Target, a bacterial addiction module antidote protein of the HigA family: MKIPTHRPPTHPGEMLLEEFMIDQSLTPQKIAESIGVTEQQIVDLIAGKQHITPSLALRLSRFFGISVDFWMNLQVRWDLLYYAQQAEAEFLNTINPFVA

Starting design, an 84-residue minibinder: DLKKIISLLPEETQKEIKEALDDPSKAAEILQEALLTYEPSEEELKKKGVTPERWRIKQEIAELTKGNPASQGFLERYVERALQ

Predicted starting complex, target first:
Amino acid sequence: MKIPTHRPPTHPGEMLLEEFMIDQSLTPQKIAESIGVTEQQIVDLIAGKQHITPSLALRLSRFFGISVDFWMNLQVRWDLLYYAQQAEAEFLNTINPFVA
Amino acid sequence: DLKKIISLLPEETQKEIKEALDDPSKAAEILQEALLTYEPSEEELKKKGVTPERWRIKQEIAELTKGNPASQGFLERYVERALQ
């Protein structure tokens, strides 16, 4: 029997704060200055008020030495799993697969 | 804290990671594979002071960096920081 190992994915802002900033004593101001965005953009991302855009993902990828796919996939996983677990699940069941 | 995460792994795996200190790429590969395959109980997590969220975040990093050369430098530095 397959043991379920899935849980809601981590929001990209939470990942940034918890795994990239706290242990390395990085502030939103330092990141913003380093990658050429406003401090408010980093604050909003951490607070879950802003999505990681491709532009922001590219900048974070360069700064942290991690693939752009890392950030983009985090955002996609959050959006897909988060919304699929909402009320939309019932509506999605009404959509029939295309039959060729 | 990656040090606490490593302490949750089977003792043989911990030894392999420490023996690979001269080769950060190898140490990172061993840790990544362990994070993808090992699942500690909630009791083991509590004994080490690791929340389920922190464990799962480490697994997400392993999942999203697996097989991606562009993430190799990050993984090596990530492991090196934990083993200092």

The site on the target includes an acidic helix (Glu14, Glu18, Glu19), a nonpolar patch (Met15, Phe20, Ile66, Phe70, Leu74) and loops bearing Thr10 and Ser67. The binder meets it mainly with helices 5 and 6. All structures and binding effects described here are predicted by computation, not measured in experiments. Each variant is made from, and compared with, the best design so far, called the parent sequence.

## Variant 1

What does p.Glu63Tyr/p.Arg81Asn do to the complex?

Prediction: The variant underperforms in silico. Binder Glu63 in helix 5 forms a salt bridge with target Arg77, and binder Arg81 in helix 6 rests against target Gln24. Neither replacement keeps a steady contact. Binder Glu60 takes over the salt bridge, apparently without making up the loss.

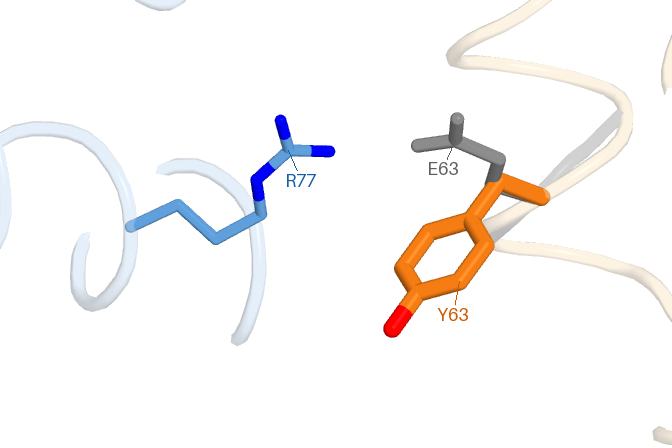
Binder p.Glu63Tyr near target Arg77, with the old side chain gray, the new one orange and the target blue. Only one of the repeated predictions is pictured each time, with dashes for its possible hydrogen bonds; the text goes by what most predictions agree on, which may be fewer bonds.

## Variant 2

How does p.Glu60Arg/p.Ala70Thr fare?

Prediction: Predicted affinity decreases. Binder Glu60 in helix 5 hydrogen-bonds to the backbone and side chain of target Thr10. Arginine instead reaches target Pro8, Met15 and Leu74, and brings its positive charge near target Arg77. Lost hydrogen bonds and repulsion are plausible causes, since binder position 70 touches target Ser67 with either side chain.

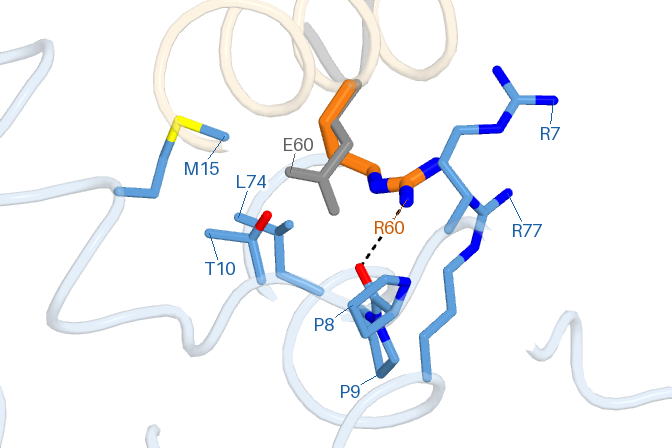
Binder p.Glu60Arg among target Pro8, Thr10, Met15, Leu74 and Arg77.

## Variant 3

What follows from p.Lys26Leu/p.Ile57Arg?

Prediction: The pair is predicted to be advantageous, and this variant becomes the parent sequence. Binder Ile57 in helix 5 lies against target Met15 and Glu19. Arginine keeps that packing, extends it to target Thr10 and Glu18, and forms salt bridges with target Glu14, Glu18 and Glu19. A long nonpolar stem with a positive tip suits this acidic helix and probably explains the gain. Binder position 26 in helix 3 has no steady target contact before or after, although its effect is not tested separately.

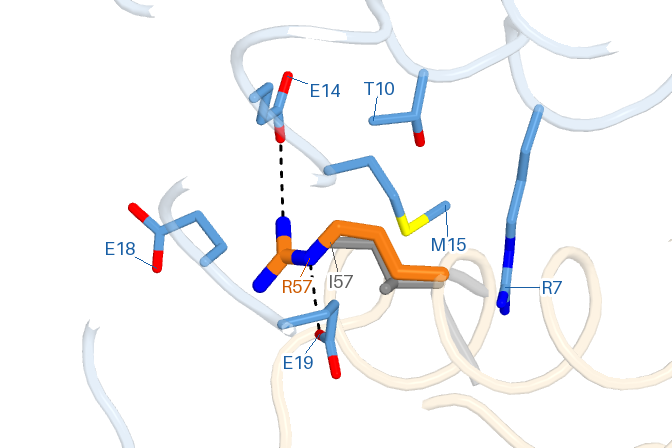
Binder p.Ile57Arg beside target Thr10, Glu14, Met15, Glu18 and Glu19.

## Variant 4

How does the complex respond to p.Phe74His/p.Arg77Tyr?

Prediction: These helix 6 mutations are predicted to destabilize it. Binder Phe74 sits against target Phe20 and Ile66, with a backbone hydrogen bond to target Gly65. Of these partners, the smaller, more polar histidine keeps only Phe20. It also bonds to the backbone of target Phe64, a link that binder position 77 loses on becoming tyrosine. Poorer coverage of the nonpolar patch may contribute.

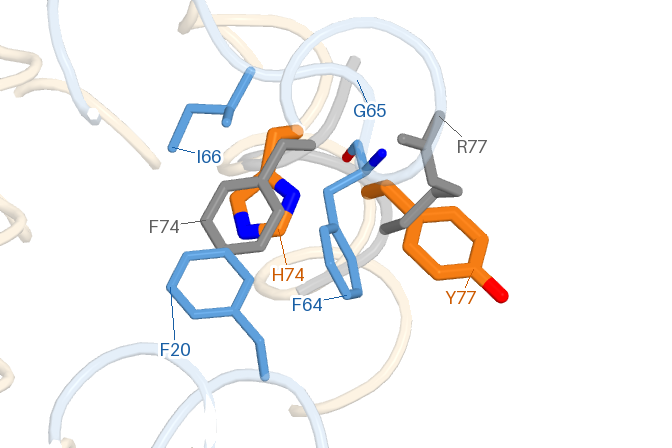
Binder p.Phe74His/p.Arg77Tyr with target Phe20, Phe64, Gly65 and Ile66.

## Variant 5

What is the effect of p.Ser71Val/p.Arg81Tyr?

Prediction: Predicted affinity decreases sharply. Binder Ser71 in helix 6 hydrogen-bonds to the backbone and side chain of target Ser67. Valine, lacking a hydroxyl, merely leans on target Ile66 and Ser67. Binder Asn68 and Ala70 also lose their hold on Ser67, which suggests a disrupted polar network. Binder Tyr81 gives up only a marginal contact with target Gln24.

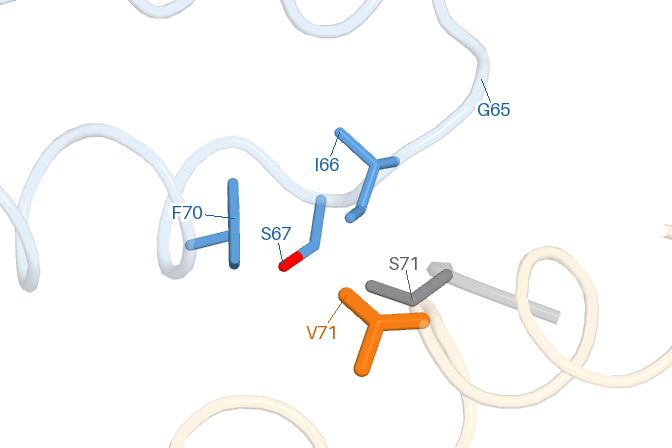
Binder p.Ser71Val beside target Gly65, Ile66, Ser67 and Phe70.

## Variant 6

What happens with p.Trp55Glu/p.Glu60Tyr?

Prediction: The combination is predicted to be severely damaging. The variant cannot be placed on the target with confidence, so its contacts are unknown. In the parent sequence, binder Trp55 has no steady target contact, while Glu60 hydrogen-bonds to target Thr10. Removing that carboxylate is a reasonable suspect, but replacing the tryptophan could also disturb the binder's fold.

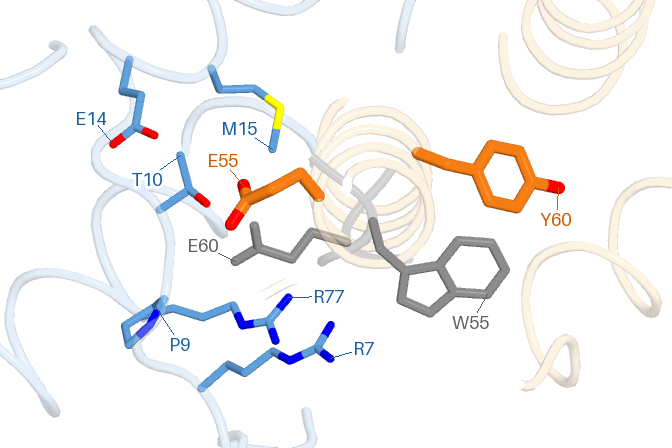
Binder p.Trp55Glu/p.Glu60Tyr laid onto the parent sequence's pose, near target Arg7, Thr10, Met15 and Arg77.

## Variant 7

How does p.Arg57Gln/p.Leu64Val compare with the parent sequence?

Prediction: It underperforms in silico by a wide margin. Neutral binder Gln57 still touches target Thr10 and Met15 but loses the salt bridges to the acidic helix, probably the larger cost. Further along helix 5, the shorter Val64 keeps contact with target Phe70 and trades target Leu74 for Asn73.

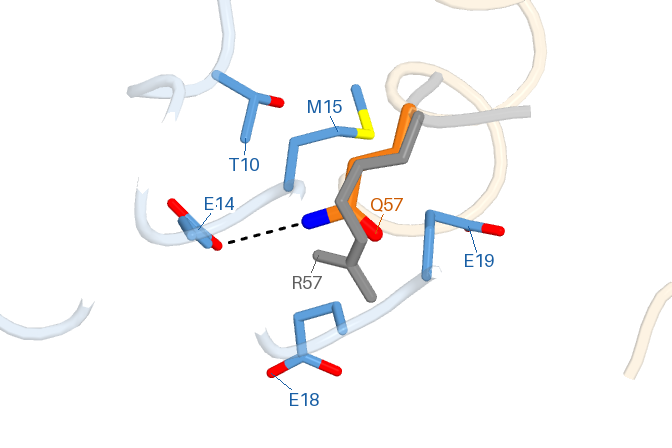
Binder p.Arg57Gln with target Thr10, Glu14, Met15, Glu18 and Glu19.

## Variant 8

What does p.Glu80Arg/p.Leu83Phe do?

Prediction: The pair is predicted to be tolerated, with no clear change, and is not carried forward. Both binder positions lie near the end of helix 6 and have no steady target contact before or after, which may be why even a charge reversal matters little.

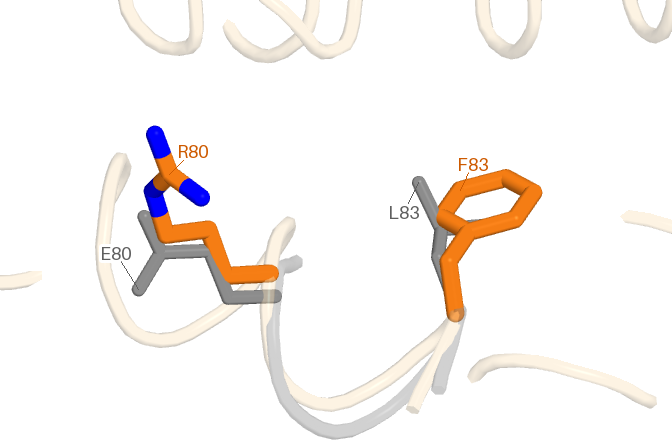
Binder p.Glu80Arg/p.Leu83Phe, with no target residue close enough to draw.

## Variant 9

What comes of p.Trp55Tyr/p.Leu64Tyr?

Prediction: Predicted affinity is about the same, and the parent sequence stays. Like leucine, binder Tyr64 rests on target Phe70 and Leu74. It also touches target Asn73 and hydrogen-bonds to target Arg77, while binder position 55 remains without a steady contact. There seems to be room for a ring at position 64, though the added contacts bring no evident benefit.

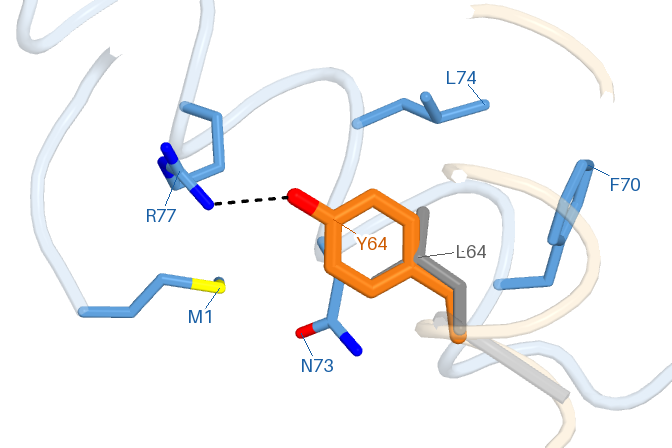
Binder p.Leu64Tyr among target Phe70, Asn73, Leu74 and Arg77.

## Variant 10

How does p.Leu2Ser/p.Ala70Asp fare?

Prediction: The variant outperforms in silico and becomes the parent sequence. Binder position 2 in helix 1 has no steady target contact either way, and Asp70 in helix 6 touches target Ser67 as alanine does. Elsewhere, binder Ile61 gains contact with target Phe20. The contacts at the mutated positions do not explain the gain, and neither mutation can be credited alone.

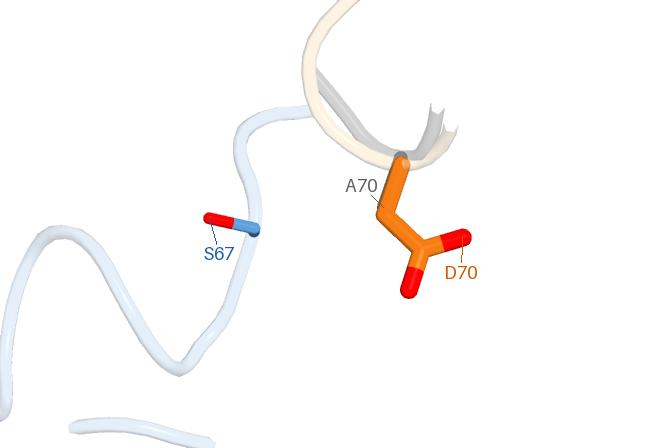
Binder p.Ala70Asp beside target Ser67.

## Variant 11

What is the effect of p.Arg57His/p.Glu60Tyr?

Prediction: The mutations are predicted to destabilize the complex greatly. Binder His57 still lies along the acidic helix, but offers hydrogen bonds to target Glu14 and Glu19 in place of salt bridges. Binder Tyr60 rests on target Pro9 and Thr10 without glutamate's hydrogen bonds. Packing appears to be a poor substitute for these polar interactions.

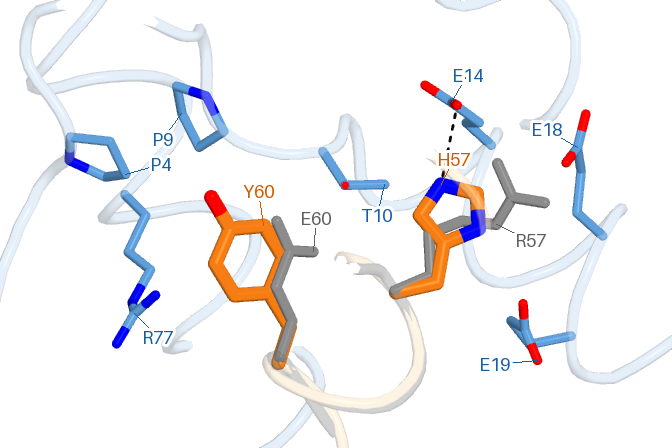
Binder p.Arg57His/p.Glu60Tyr with target Pro9, Thr10, Glu14, Glu18 and Glu19.

## Variant 12

And what of p.Arg57His/p.Asp70Glu?

Prediction: Predicted affinity decreases. Binder His57, likely uncharged, again replaces salt bridges with hydrogen bonds, while binder Glu70 keeps the contact with target Ser67. The drop is smaller than in variant 11, which shares the histidine, suggesting that Tyr60 adds to the damage there.

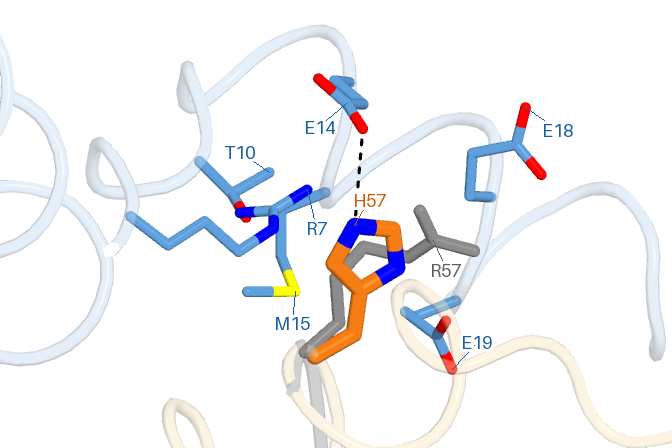
Binder p.Arg57His near target Thr10, Glu14, Met15, Glu18 and Glu19.

## Variant 13

What follows from p.Arg57Tyr/p.Phe74Glu?

Prediction: The pair is predicted to be highly damaging. Binder Tyr57 covers the acidic helix and hydrogen-bonds to target Glu14, but forms no salt bridge. Binder Glu74 still touches target Phe20 but loses target Ile66 and the backbone bond to Gly65. A carboxylate is probably ill suited to such nonpolar surroundings, so both mutations may contribute.

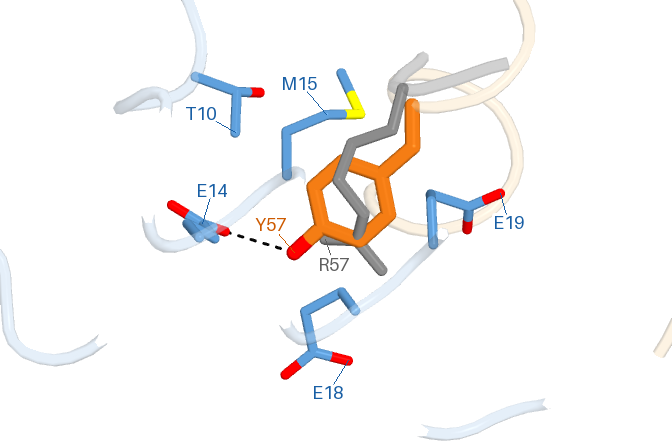
Binder p.Arg57Tyr beside target Thr10, Glu14, Met15, Glu18 and Glu19.

## Variant 14

How does p.Arg56Thr/p.Ser71Met compare with the parent sequence?

Prediction: It underperforms heavily in silico. Binder Thr56 removes a positive charge from near target Arg77 and hydrogen-bonds to target Arg7, both seemingly helpful. Binder Met71, however, exchanges the hydrogen bonds to target Ser67 for packing against target Ile66, Ser67 and Phe70. As in variant 5, losing the small hydroxyl side chain is the likelier cause.

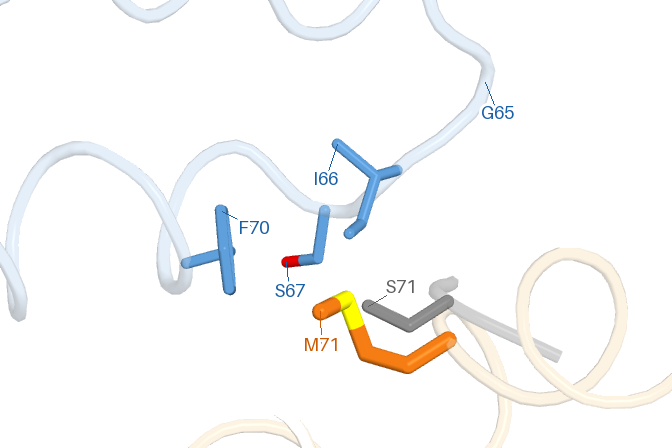
Binder p.Ser71Met with target Gly65, Ile66, Ser67 and Phe70.

## Variant 15

What happens with p.Arg57Asn/p.Ile61Leu?

Prediction: Predicted affinity decreases steeply. Short, neutral binder Asn57 hydrogen-bonds to target Thr10 but loses arginine's salt bridges. One helical turn away, binder Leu61 keeps target Phe20 and Phe70 but no longer reaches Met15 or Glu19. Lost charge pairing and looser packing may both play a part.

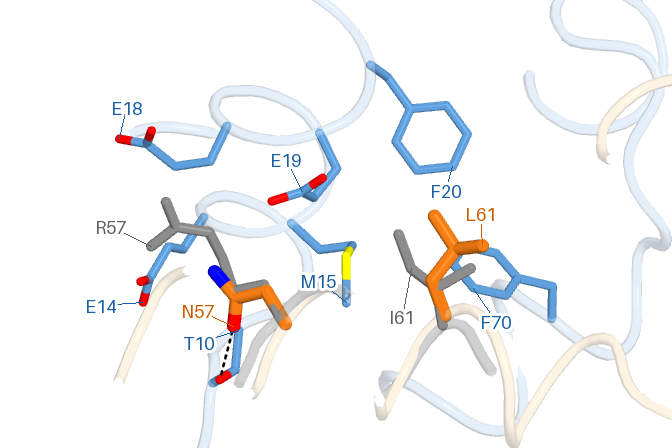
Binder p.Arg57Asn/p.Ile61Leu among target Thr10, Met15, Glu19, Phe20 and Phe70.

## Variant 16

What does p.Asp1Pro/p.Ile61Val do to the complex?

Prediction: The pair is predicted to destabilize it. Binder Pro1 removes a negative charge from near target Glu19 and Asp23, along with a contact to Asp23. Binder Val61, a carbon smaller than isoleucine, keeps target Met15 and Phe70 but loses Glu19 and Phe20. The reduced packing may outweigh any relief from repulsion.

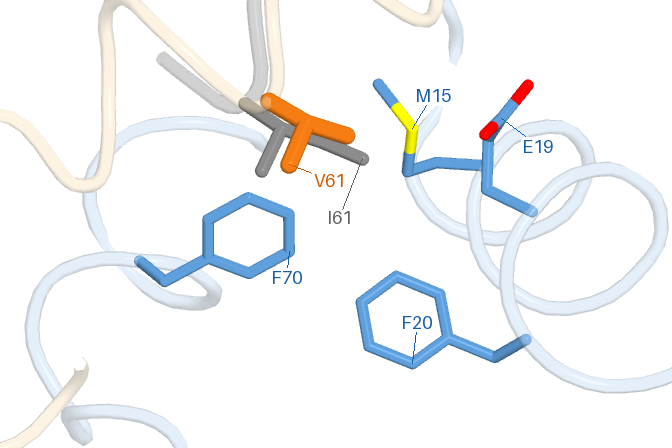
Binder p.Ile61Val beside target Met15, Glu19, Phe20 and Phe70.

## Variant 17

What comes of p.Arg57Tyr/p.Asp70Ser?

Prediction: The combination is predicted to be strongly damaging. Binder Tyr57 again lies on the acidic helix and hydrogen-bonds to target Glu14 without salt bridges, while binder Ser70 keeps touching target Ser67. With binder Phe74 intact this time, the large drop points to the loss of arginine, although position 70 may contribute.

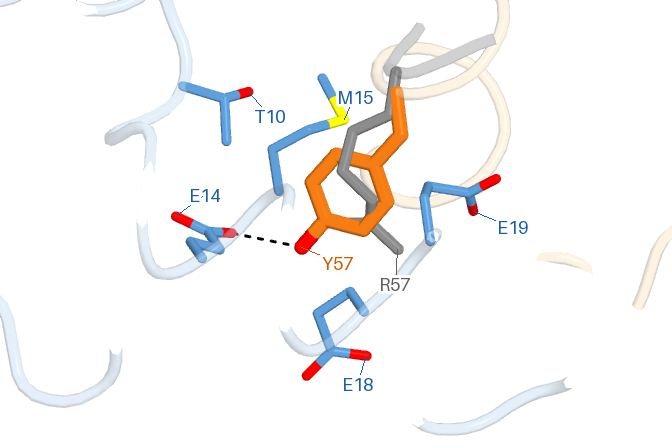
Binder p.Arg57Tyr with target Thr10, Glu14, Met15, Glu18 and Glu19.

## The resulting design

The best design overall is variant 10, which carries p.Leu2Ser/p.Lys26Leu/p.Ile57Arg/p.Ala70Asp and far outperforms the starting design in silico.

Its sequence: DSKKIISLLPEETQKEIKEALDDPSLAAEILQEALLTYEPSEEELKKKGVTPERWRRKQEIAELTKGNPDSQGFLERYVERALQ

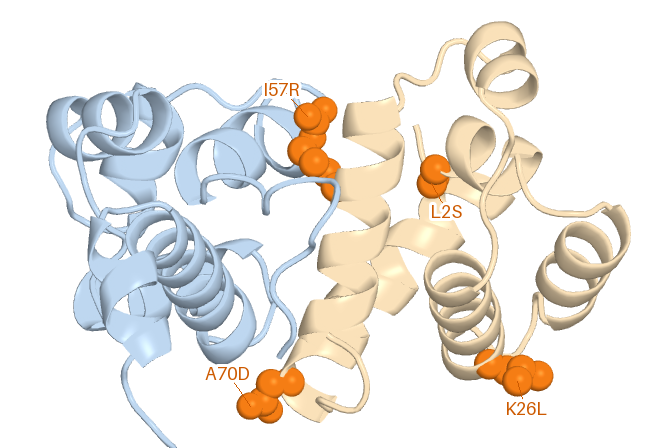
The whole final complex, with the target pale blue, the binder pale orange and side chains that differ from the start as orange spheres.

## What this target wants from a binder

The predictions favor a nonpolar center flanked by specific polar contacts. At binder position 57, they favor arginine, which packs along the acidic helix and pairs with target Glu14, Glu18 and Glu19. Every variant that replaces it does worse, even when a ring keeps the packing. They also favor binder Glu60, hydrogen-bonded to target Thr10, and the small hydroxyl side chain of binder Ser71, bonded to target Ser67.

On the nonpolar patch, the preferred binder residues are Ile61, against target Met15, Phe20 and Phe70, and Phe74, against target Phe20 and Ile66. Binder position 64 accepts leucine or tyrosine, and positions 80 and 83 tolerate the changes tried. Binder Glu63 and Arg77 are also worth keeping, on thinner evidence.

The changes to avoid in the binder are a neutral residue at 57, arginine or tyrosine at 60, a larger nonpolar side chain at 71, valine or leucine at 61, and a polar or charged residue at 74. Because every variant carries a pair of mutations, these preferences are inferences, best supported where different variants agree.